Mutating a nanobody against a Xanthocytophaga SRPBCC domain-containing protein

The target is an SRPBCC domain-containing protein from Xanthocytophaga: MTQATTVQKSILINAPTAKVWHAITDPAMIKQLFFGTTVESEWKVGGPIVYHGEWEGNSYIDKGTILQLEPEKRFQHTYWSSVSGTTDAPENYATITYEITQEGNQSRLAITQDNVISEKTGDGWQQLLENMKKILETNS

The starting nanobody, numbered sequentially like the target, is: EVQLVESGGGLVQAGGSLRLSCAASGSTLSGRLVGWYRQAPGKQRVVVASINSGGSTYYSNSVKGRFTISRDNAKNTVYLQMNSLKPEDTAVYYCWLKESILDLYWGQGTQVTVSS

Folding the sequences together gives this model.
């Protein structure tokens, strides 16, 4: 029995908003942070965004449409995974929202994902955020 | 709540065979990427095999030709048939299920011990 939920996670990073924005939009950073994933997008509101992943010898895709793209503030896209066990149909998409706010000399990155079925998604986001913090704060 | 439960492990002599099973609950295997890891004593956990929703398989070089992964979506179960077992195959075997970039589930493991 599965119920959809919304996951919200945030983290305070000792880095400028520009570095946090770079971490979620730069292909090399995405590859580092998202387990070797390569991103394909023209970075255009209303356009597609596709993440090409590989896990243990098998490829998969996570994809969606960019809804908002406000530099250093907000990045929002829809989301569906080819390994989700669901069909590629509108009712099976989630919305992922990244929000960056400046807090003094630090940046807060908040992530919201709706239509979450997996109990591990929250833990997955938390681990990714902690790894991003570590990488962005290296030698700080 | 997703749970993966491995079974079928045990003690076997070199050259023997075992069939591992992994039953999933709280999630379906259909449409998912699933596989097996193993961890020998004192070693890192390593991939053994995987199978995608379309039936394409991957095997590590150390098991290729001896092990076969399969799935039965109706029974929500993934299998690992292990033939021609060697002492170096001794490990705890874990099944895993990938539901997205972020979502990886692992079972509790089942011990396989291959005596010479």
């Amino acid at each position: 029995m599965t119920q959809a939920t919304t996951v919200q996670k945030s983290i305070l990073i000792n880095a400028p908003t520009a570095k946090v924005w770079h971490a979620i939009t730069d292909p090399a950073m995405i590859k580092q942070l998202f387990f070797g994933t390569t991103v394909e997008s023209e970075w255009k509101v209303g356009g597609p965004i596709v993440y090409h992943g590989e896990w243990e010898g098998n490829s998969y895709i996570d994809k969606g449409t960019i809804l908002q793209l406000e530099p250093e503030k907000r990045f929002q896209h829809t989301y569906w995974s080819s390994v989700s066990g669901t069909t590629d149909a509108p009712e099976n998409y989630a919305t992922i929202t990244y929000e960056i706010t400046q807090e003094g000399n630090q940046s807060r990155l908040a992530i919201t994902q709706d239509n979450v079925i997996s109990e591990k998604t929250g833990d997955g986001w938390q681990q990714l955020l902690e790894n991003m913090k570590k990488i962005l704060e290296t030698n700080s | 709540e997703v749970q993966l439960v491995e079974s079928g492990g045990g003690l076997v002599q070199a050259g023997g065979s075992l069939r591992l099973s992994c039953a999933a609950s709280g999630s379906t295997l259909s449409g998912r990427l699933v596989g097996w890891y193993r961890q020998a004593p004192g070693k890192q956990r390593v991939v053994v095999a995987s199978i995608n929703s379309g039936g394409s398989t991957y095997y590590s070089n150390s098991v290729k030709g001896r092990f076969t992964i399969s799935r039965d979506n109706a029974k929500n179960t993934v299998y690992l048939q292990m033939n021609s077992l060697k002492p170096e195959d001794t490990a705890v075997y874990y099944c895993w299920l990938k539901e997205s970039i972020l979502d990886l589930y692992w079972g509790q493991g089942t011990q396989v011990t291959v005596s010479s």

All structures and outcomes below are computed by a structure prediction model, and real binding may differ.

The first design carries S50->K in CDR2 and scores below the starting nanobody. The serine hydrogen bonds to the target's N58 and to the backbone of its E56. With lysine, the model cannot place the nanobody reliably. A long, charged side chain probably cannot reproduce bonds that a small hydroxyl makes at close range.

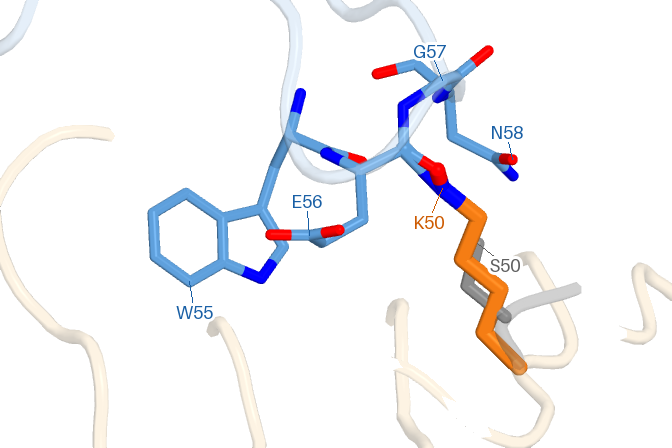
S50->K beside target W55, E56, G57 and N58, with the old side chain gray, the new one orange and target residues blue. Throughout, dashed lines are the polar contacts of just the one model drawn; a bond that most other predictions lack is treated as absent in the text.

L33->Q, in CDR1, also comes out behind in the prediction. The leucine rests against target W55 and N58, whereas the glutamine design has no dependable binding geometry. Glutamine is similar in size but ends in a polar amide, which may be a poor substitute for hydrocarbon against a tryptophan ring.

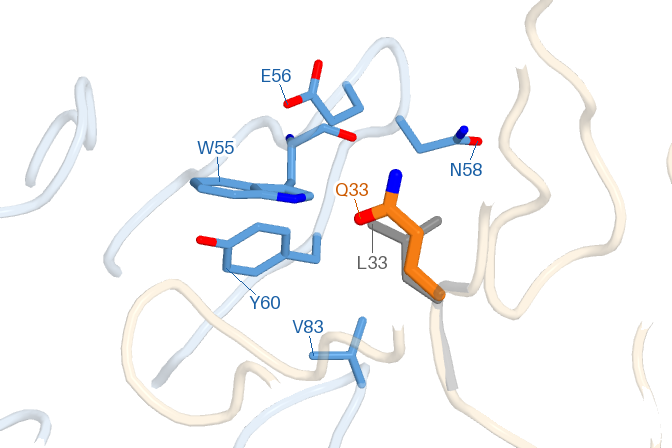
L33->Q laid onto the earlier design's pose, with target W55, E56, N58, Y60 and V83.

The CDR2 mutation N52->H is predicted to be tolerated, scoring about level with the start. Asparagine hydrogen bonds to target N58. Histidine can also form hydrogen bonds, but this design's placement is uncertain, so the contacts do not explain the tie. The starting nanobody remains the incumbent.

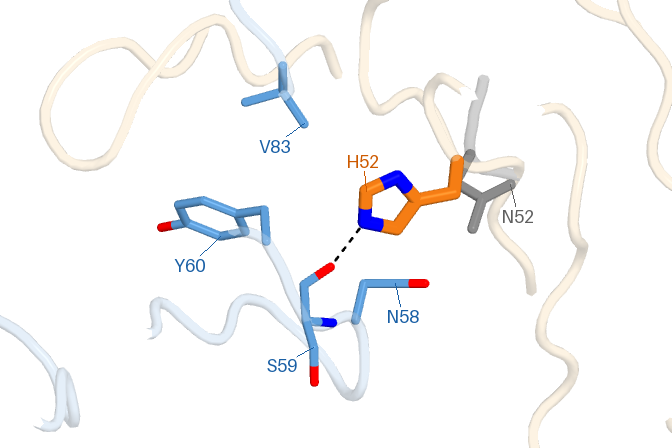
N52->H near target N58, S59, Y60 and V83.

Y105->A, in CDR3, leaves the prediction essentially unchanged. The tyrosine lies against target K120 and hydrogen bonds to S118 and the backbone of E119 and K120, while alanine makes no consistent contact. Elsewhere, binder L33 trades target W55 for V83, and binder E1 and N52 lose hydrogen bonds. The tyrosine evidently matters less than its contacts suggest, but the mutation is not kept.

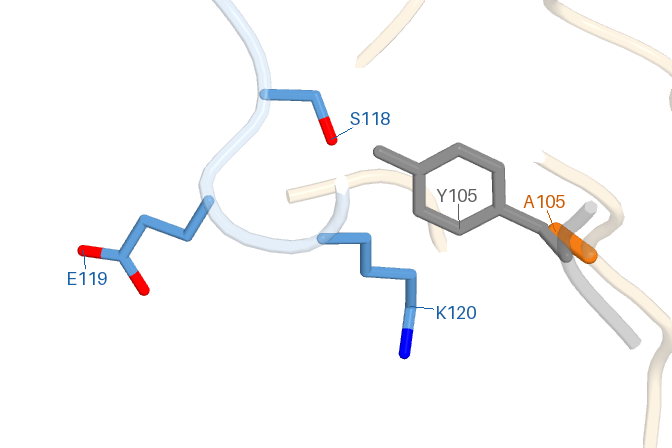
Y105->A with target S118, E119 and K120.

With L102->V in CDR3, the design scores above the start. Both leucine and valine sit against G124 and W125 in a target helix, and hydrogen bonds from binder E1, E99 and D103 are lost, so the contacts alone do not account for the gain. Possibly the shorter side chain fits the helix more comfortably while remaining hydrophobic. This design becomes the incumbent.

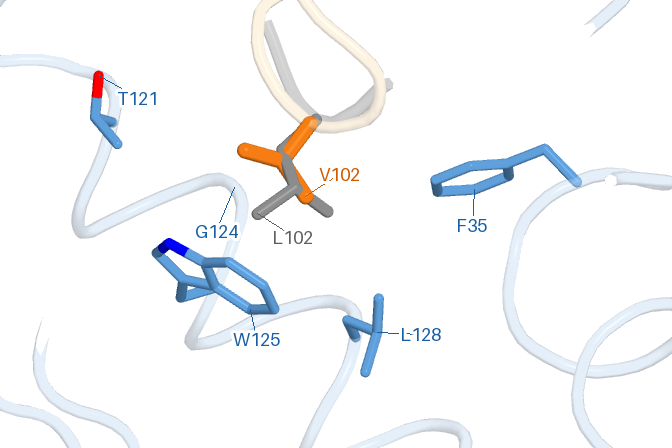
L102->V among target F35, T121, G124, W125 and L128.

L33->H, made on this new background, is expected to give a much weaker binder. The leucine's contact with target W55 and N58 gives way to an unresolved placement. Histidine is flat and rigid where glutamine is flexible, but both are polar, which suggests that this site prefers a nonpolar side chain.

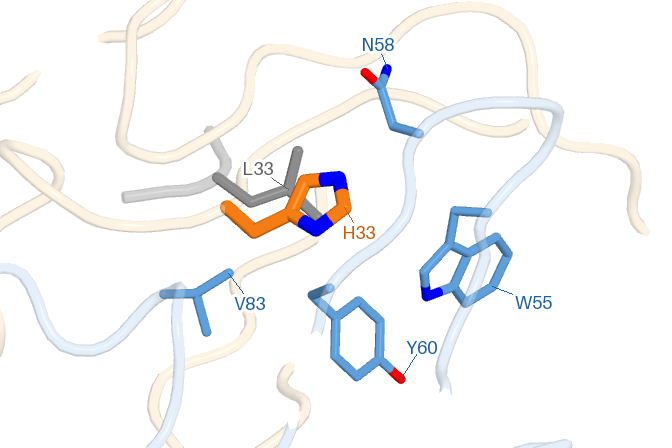
L33->H next to target W55, N58, Y60 and V83.

In CDR3, D103->N scores on a par with the incumbent. The aspartate touches and hydrogen bonds to target T121. Asparagine keeps the bond and leans against target K120, while binder Y58 loses contact with target E56 and binder I101 with T37 and D62. The negative charge seems dispensable, but with nothing gained, aspartate stays.

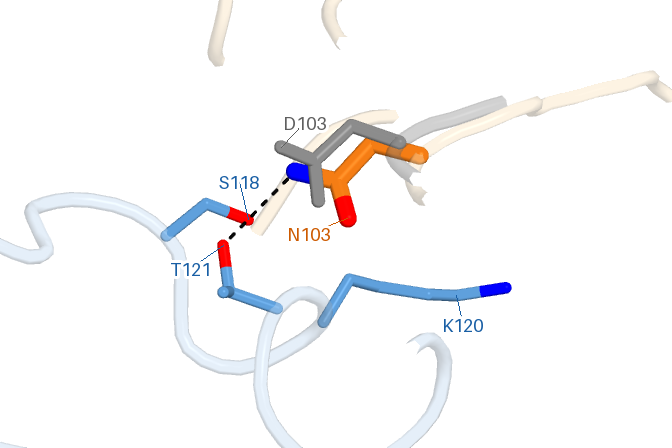
D103->N alongside target S118, K120 and T121.

The CDR3 mutation S100->T is predicted to be severely damaging. The serine only grazes target Y60, D62, Y79, S81 and V83, yet with threonine the model finds no convincing complex. Threonine retains the hydroxyl and adds a methyl branch next to the backbone, so the likely problem is limited room or a strained loop.

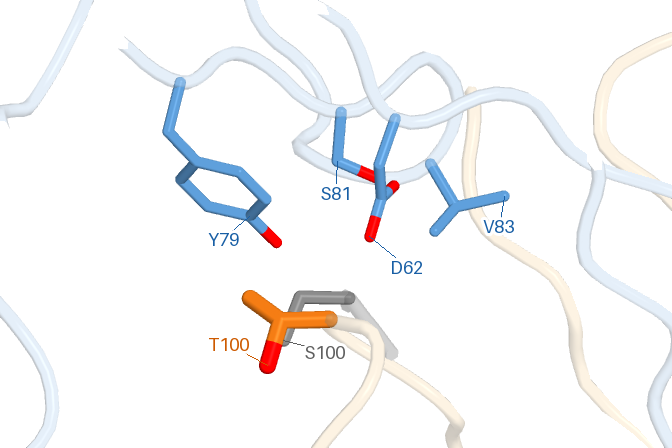
S100->T facing target D62, Y79, S81 and V83.

K98->W, also in CDR3, falls far behind the incumbent in the prediction. The lysine lies against target W55 and Y60, whose aromatic rings suit both its hydrocarbon stem and its positive charge. The tryptophan design cannot be positioned with confidence. A broad, rigid ring may not fit where a slender chain does.

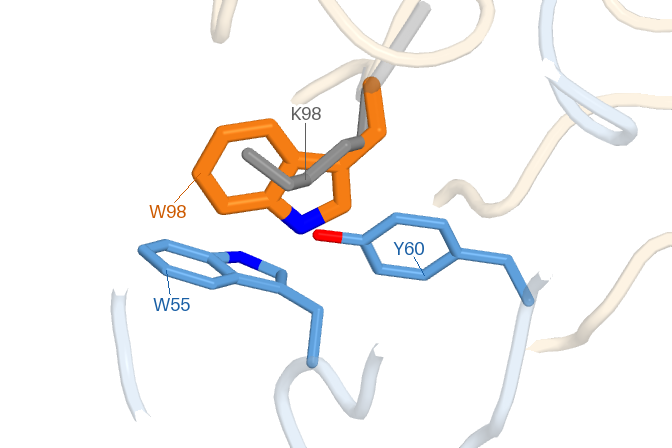
K98->W laid onto the earlier design's pose, with target W55 and Y60.

D103->S is predicted to be neutral. Serine gives up the aspartate's contact with target T121 and hydrogen bonds to S118 instead. Binder V2, L33 and S50 also gain interactions with target E119, V83 and N58, respectively. Taken with the asparagine result, this suggests that various small polar residues can find a partner here. The incumbent is unchanged.

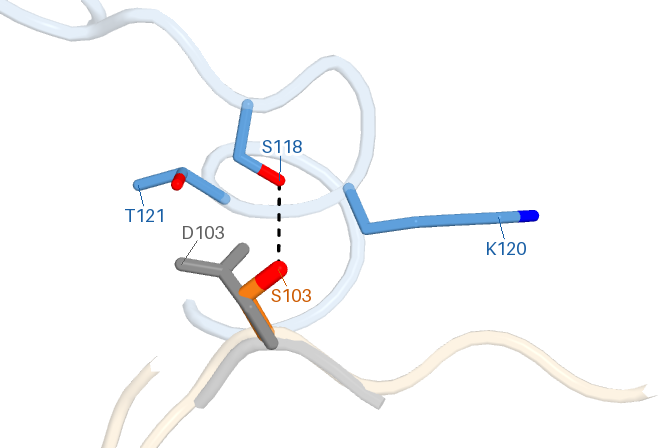
D103->S with target S118, K120 and T121.

The design with S100->D scores far below the incumbent. The serine's light contacts are lost along with any well-defined placement. Aspartate, like threonine, is larger than serine, so crowding could explain both results. Its negative charge may be a further burden near target D62.

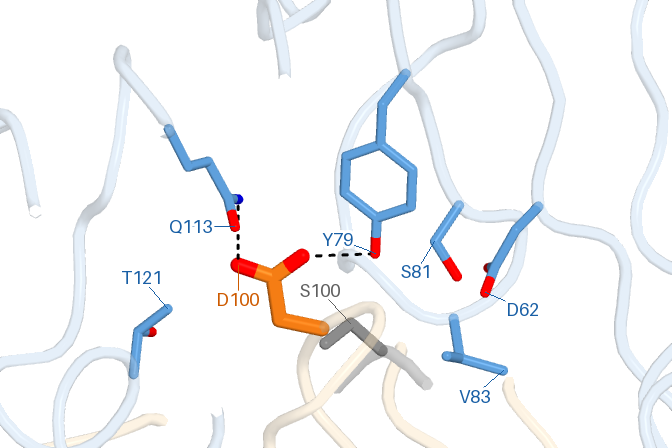
S100->D amid target D62, Y79, S81, V83, Q113 and T121.

A much weaker binder is also expected from S50->D. In place of the serine's bonds to target N58 and the E56 backbone, the model offers only an unreliable arrangement. Aspartate cannot donate a hydrogen bond as the hydroxyl does, and it brings negative charge toward E56. Since lysine also fared poorly, repulsion is unlikely to be the whole explanation.

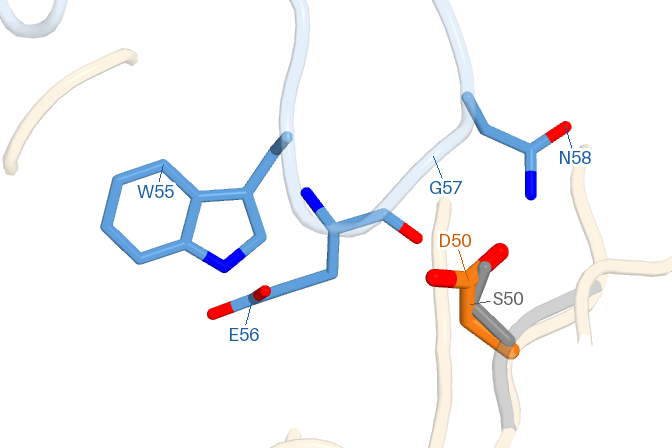
S50->D laid onto the earlier design's pose, with target W55, E56, G57 and N58.

R32->K, in CDR1, comes out ahead in the prediction. Lysine keeps the arginine's contact with target S84 and G85 but drops its hydrogen bond to the S84 backbone. Binder L33 gains target V83 and binder I101 gains Y79 and W125, while binder Y37 loses W55 and E56. The slimmer side chain may let the loops settle into better hydrophobic contact. The new incumbent carries both K32 and V102.

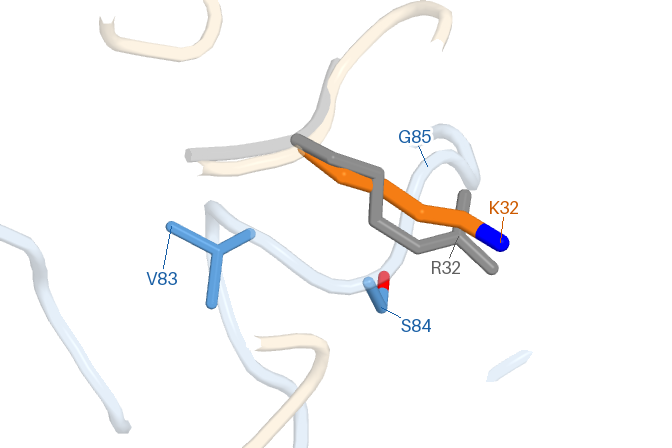
R32->K against target V83, S84 and G85.

S50->E is predicted to be very damaging. Glutamate reaches farther than aspartate, but the outcome is similar: no trustworthy complex replaces the one in which serine bonds to target E56 and N58. Every replacement tried here is both larger and charged, so size and charge cannot be separated as causes.

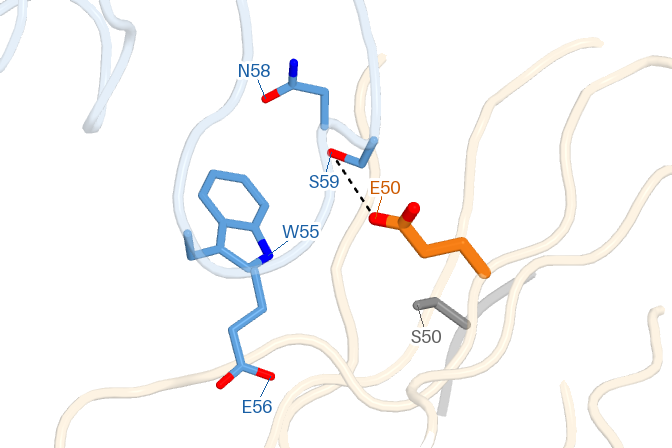
S50->E near target W55, E56, N58 and S59.

S100->G is predicted to be advantageous. In the incumbent, the serine rests against target Y79, whereas glycine merely brushes Y79, S81 and V83. Meanwhile, binder Y37 recovers its hydrogen bonds to target W55 and E56. Having no side chain may relieve crowding or let CDR3 bend more easily, and either would fit the losses with threonine and aspartate. G100 joins K32 and V102 in the incumbent.

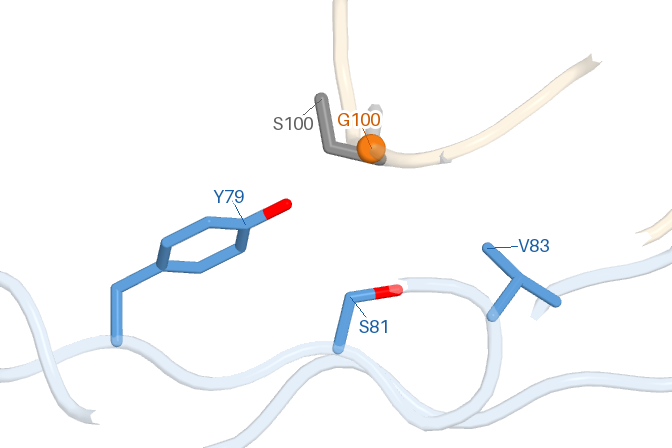
S100->G with target Y79, S81 and V83.

Shortening the neighboring CDR3 residue with E99->D puts the design far behind in the prediction. Glutamate skims target V83, S84 and S118, and aspartate skims S81, V83 and S84, while binder N52 loses its bond to target N58. These small changes do not explain so large a drop. An effect on the shape of CDR3 is one possibility.

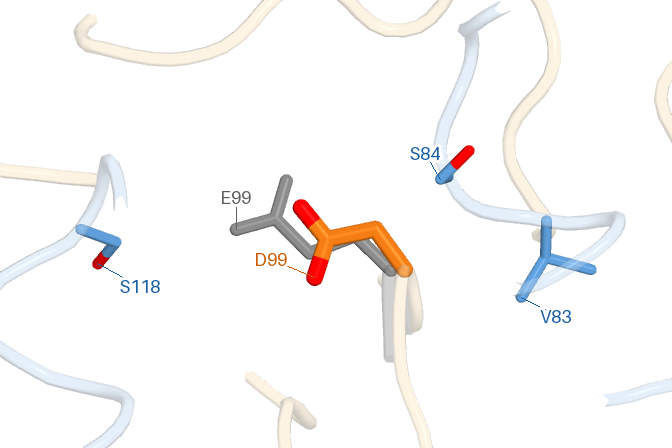
E99->D beside target V83, S84 and S118.

I101->Q, in CDR3, scores well below the incumbent, a large loss. The isoleucine nestles against target F34, Y79 and W125, and its backbone hydrogen bonds to Y79. With glutamine, the nanobody's position becomes uncertain. Burying an amide among these aromatic rings probably costs its interactions with water without replacing the hydrophobic contact.

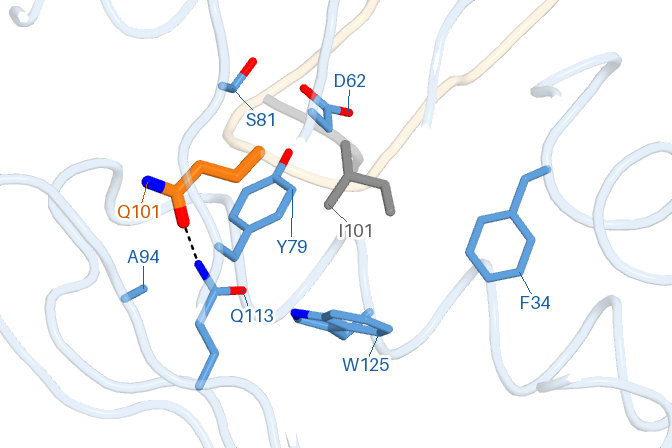
I101->Q surrounded by target F34, D62, Y79, S81, A94, Q113 and W125.

The best design overall is therefore R32->K/S100->G/L102->V, which scores far above the start and has a confidently predicted interface: EVQLVESGGGLVQAGGSLRLSCAASGSTLSGKLVGWYRQAPGKQRVVVASINSGGSTYYSNSVKGRFTISRDNAKNTVYLQMNSLKPEDTAVYYCWLKEGIVDLYWGQGTQVTVSS

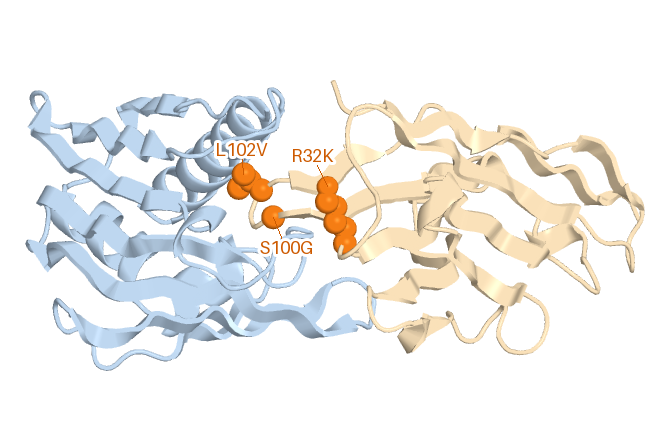
The final complex, with the target pale blue, the binder pale orange and side chains that differ from the start as orange spheres.

Against this target, the predictions favor a CDR3 with a compact hydrophobic tip. Binder I101 meets target F34, Y79 and W125, and binder V102 meets G124, W125 and L128. Just before them, position 100 does best as glycine, and position 99 prefers glutamate to aspartate for reasons the contacts leave open.

The other main patch is the target's W55 to Y60 stretch. It favors nonpolar leucine at binder position 33, slender lysine at 98 and small, uncharged serine at 50. Binder Y37, V47, Y58, W96 and L104 also contact this patch but remain untested. At the target's S84 and G85, lysine is preferred to arginine at binder position 32. There is more latitude at binder positions 103 and 105, which face target S118 to T121, and less certainly at 52.

The predictions argue against polar replacements at binder positions 33 and 101, larger charged residues at 50, a bulky ring at 98 and side chains larger than serine at 100. Each retained mutation makes a side chain smaller, which suggests that a comfortable fit matters more here than added bulk.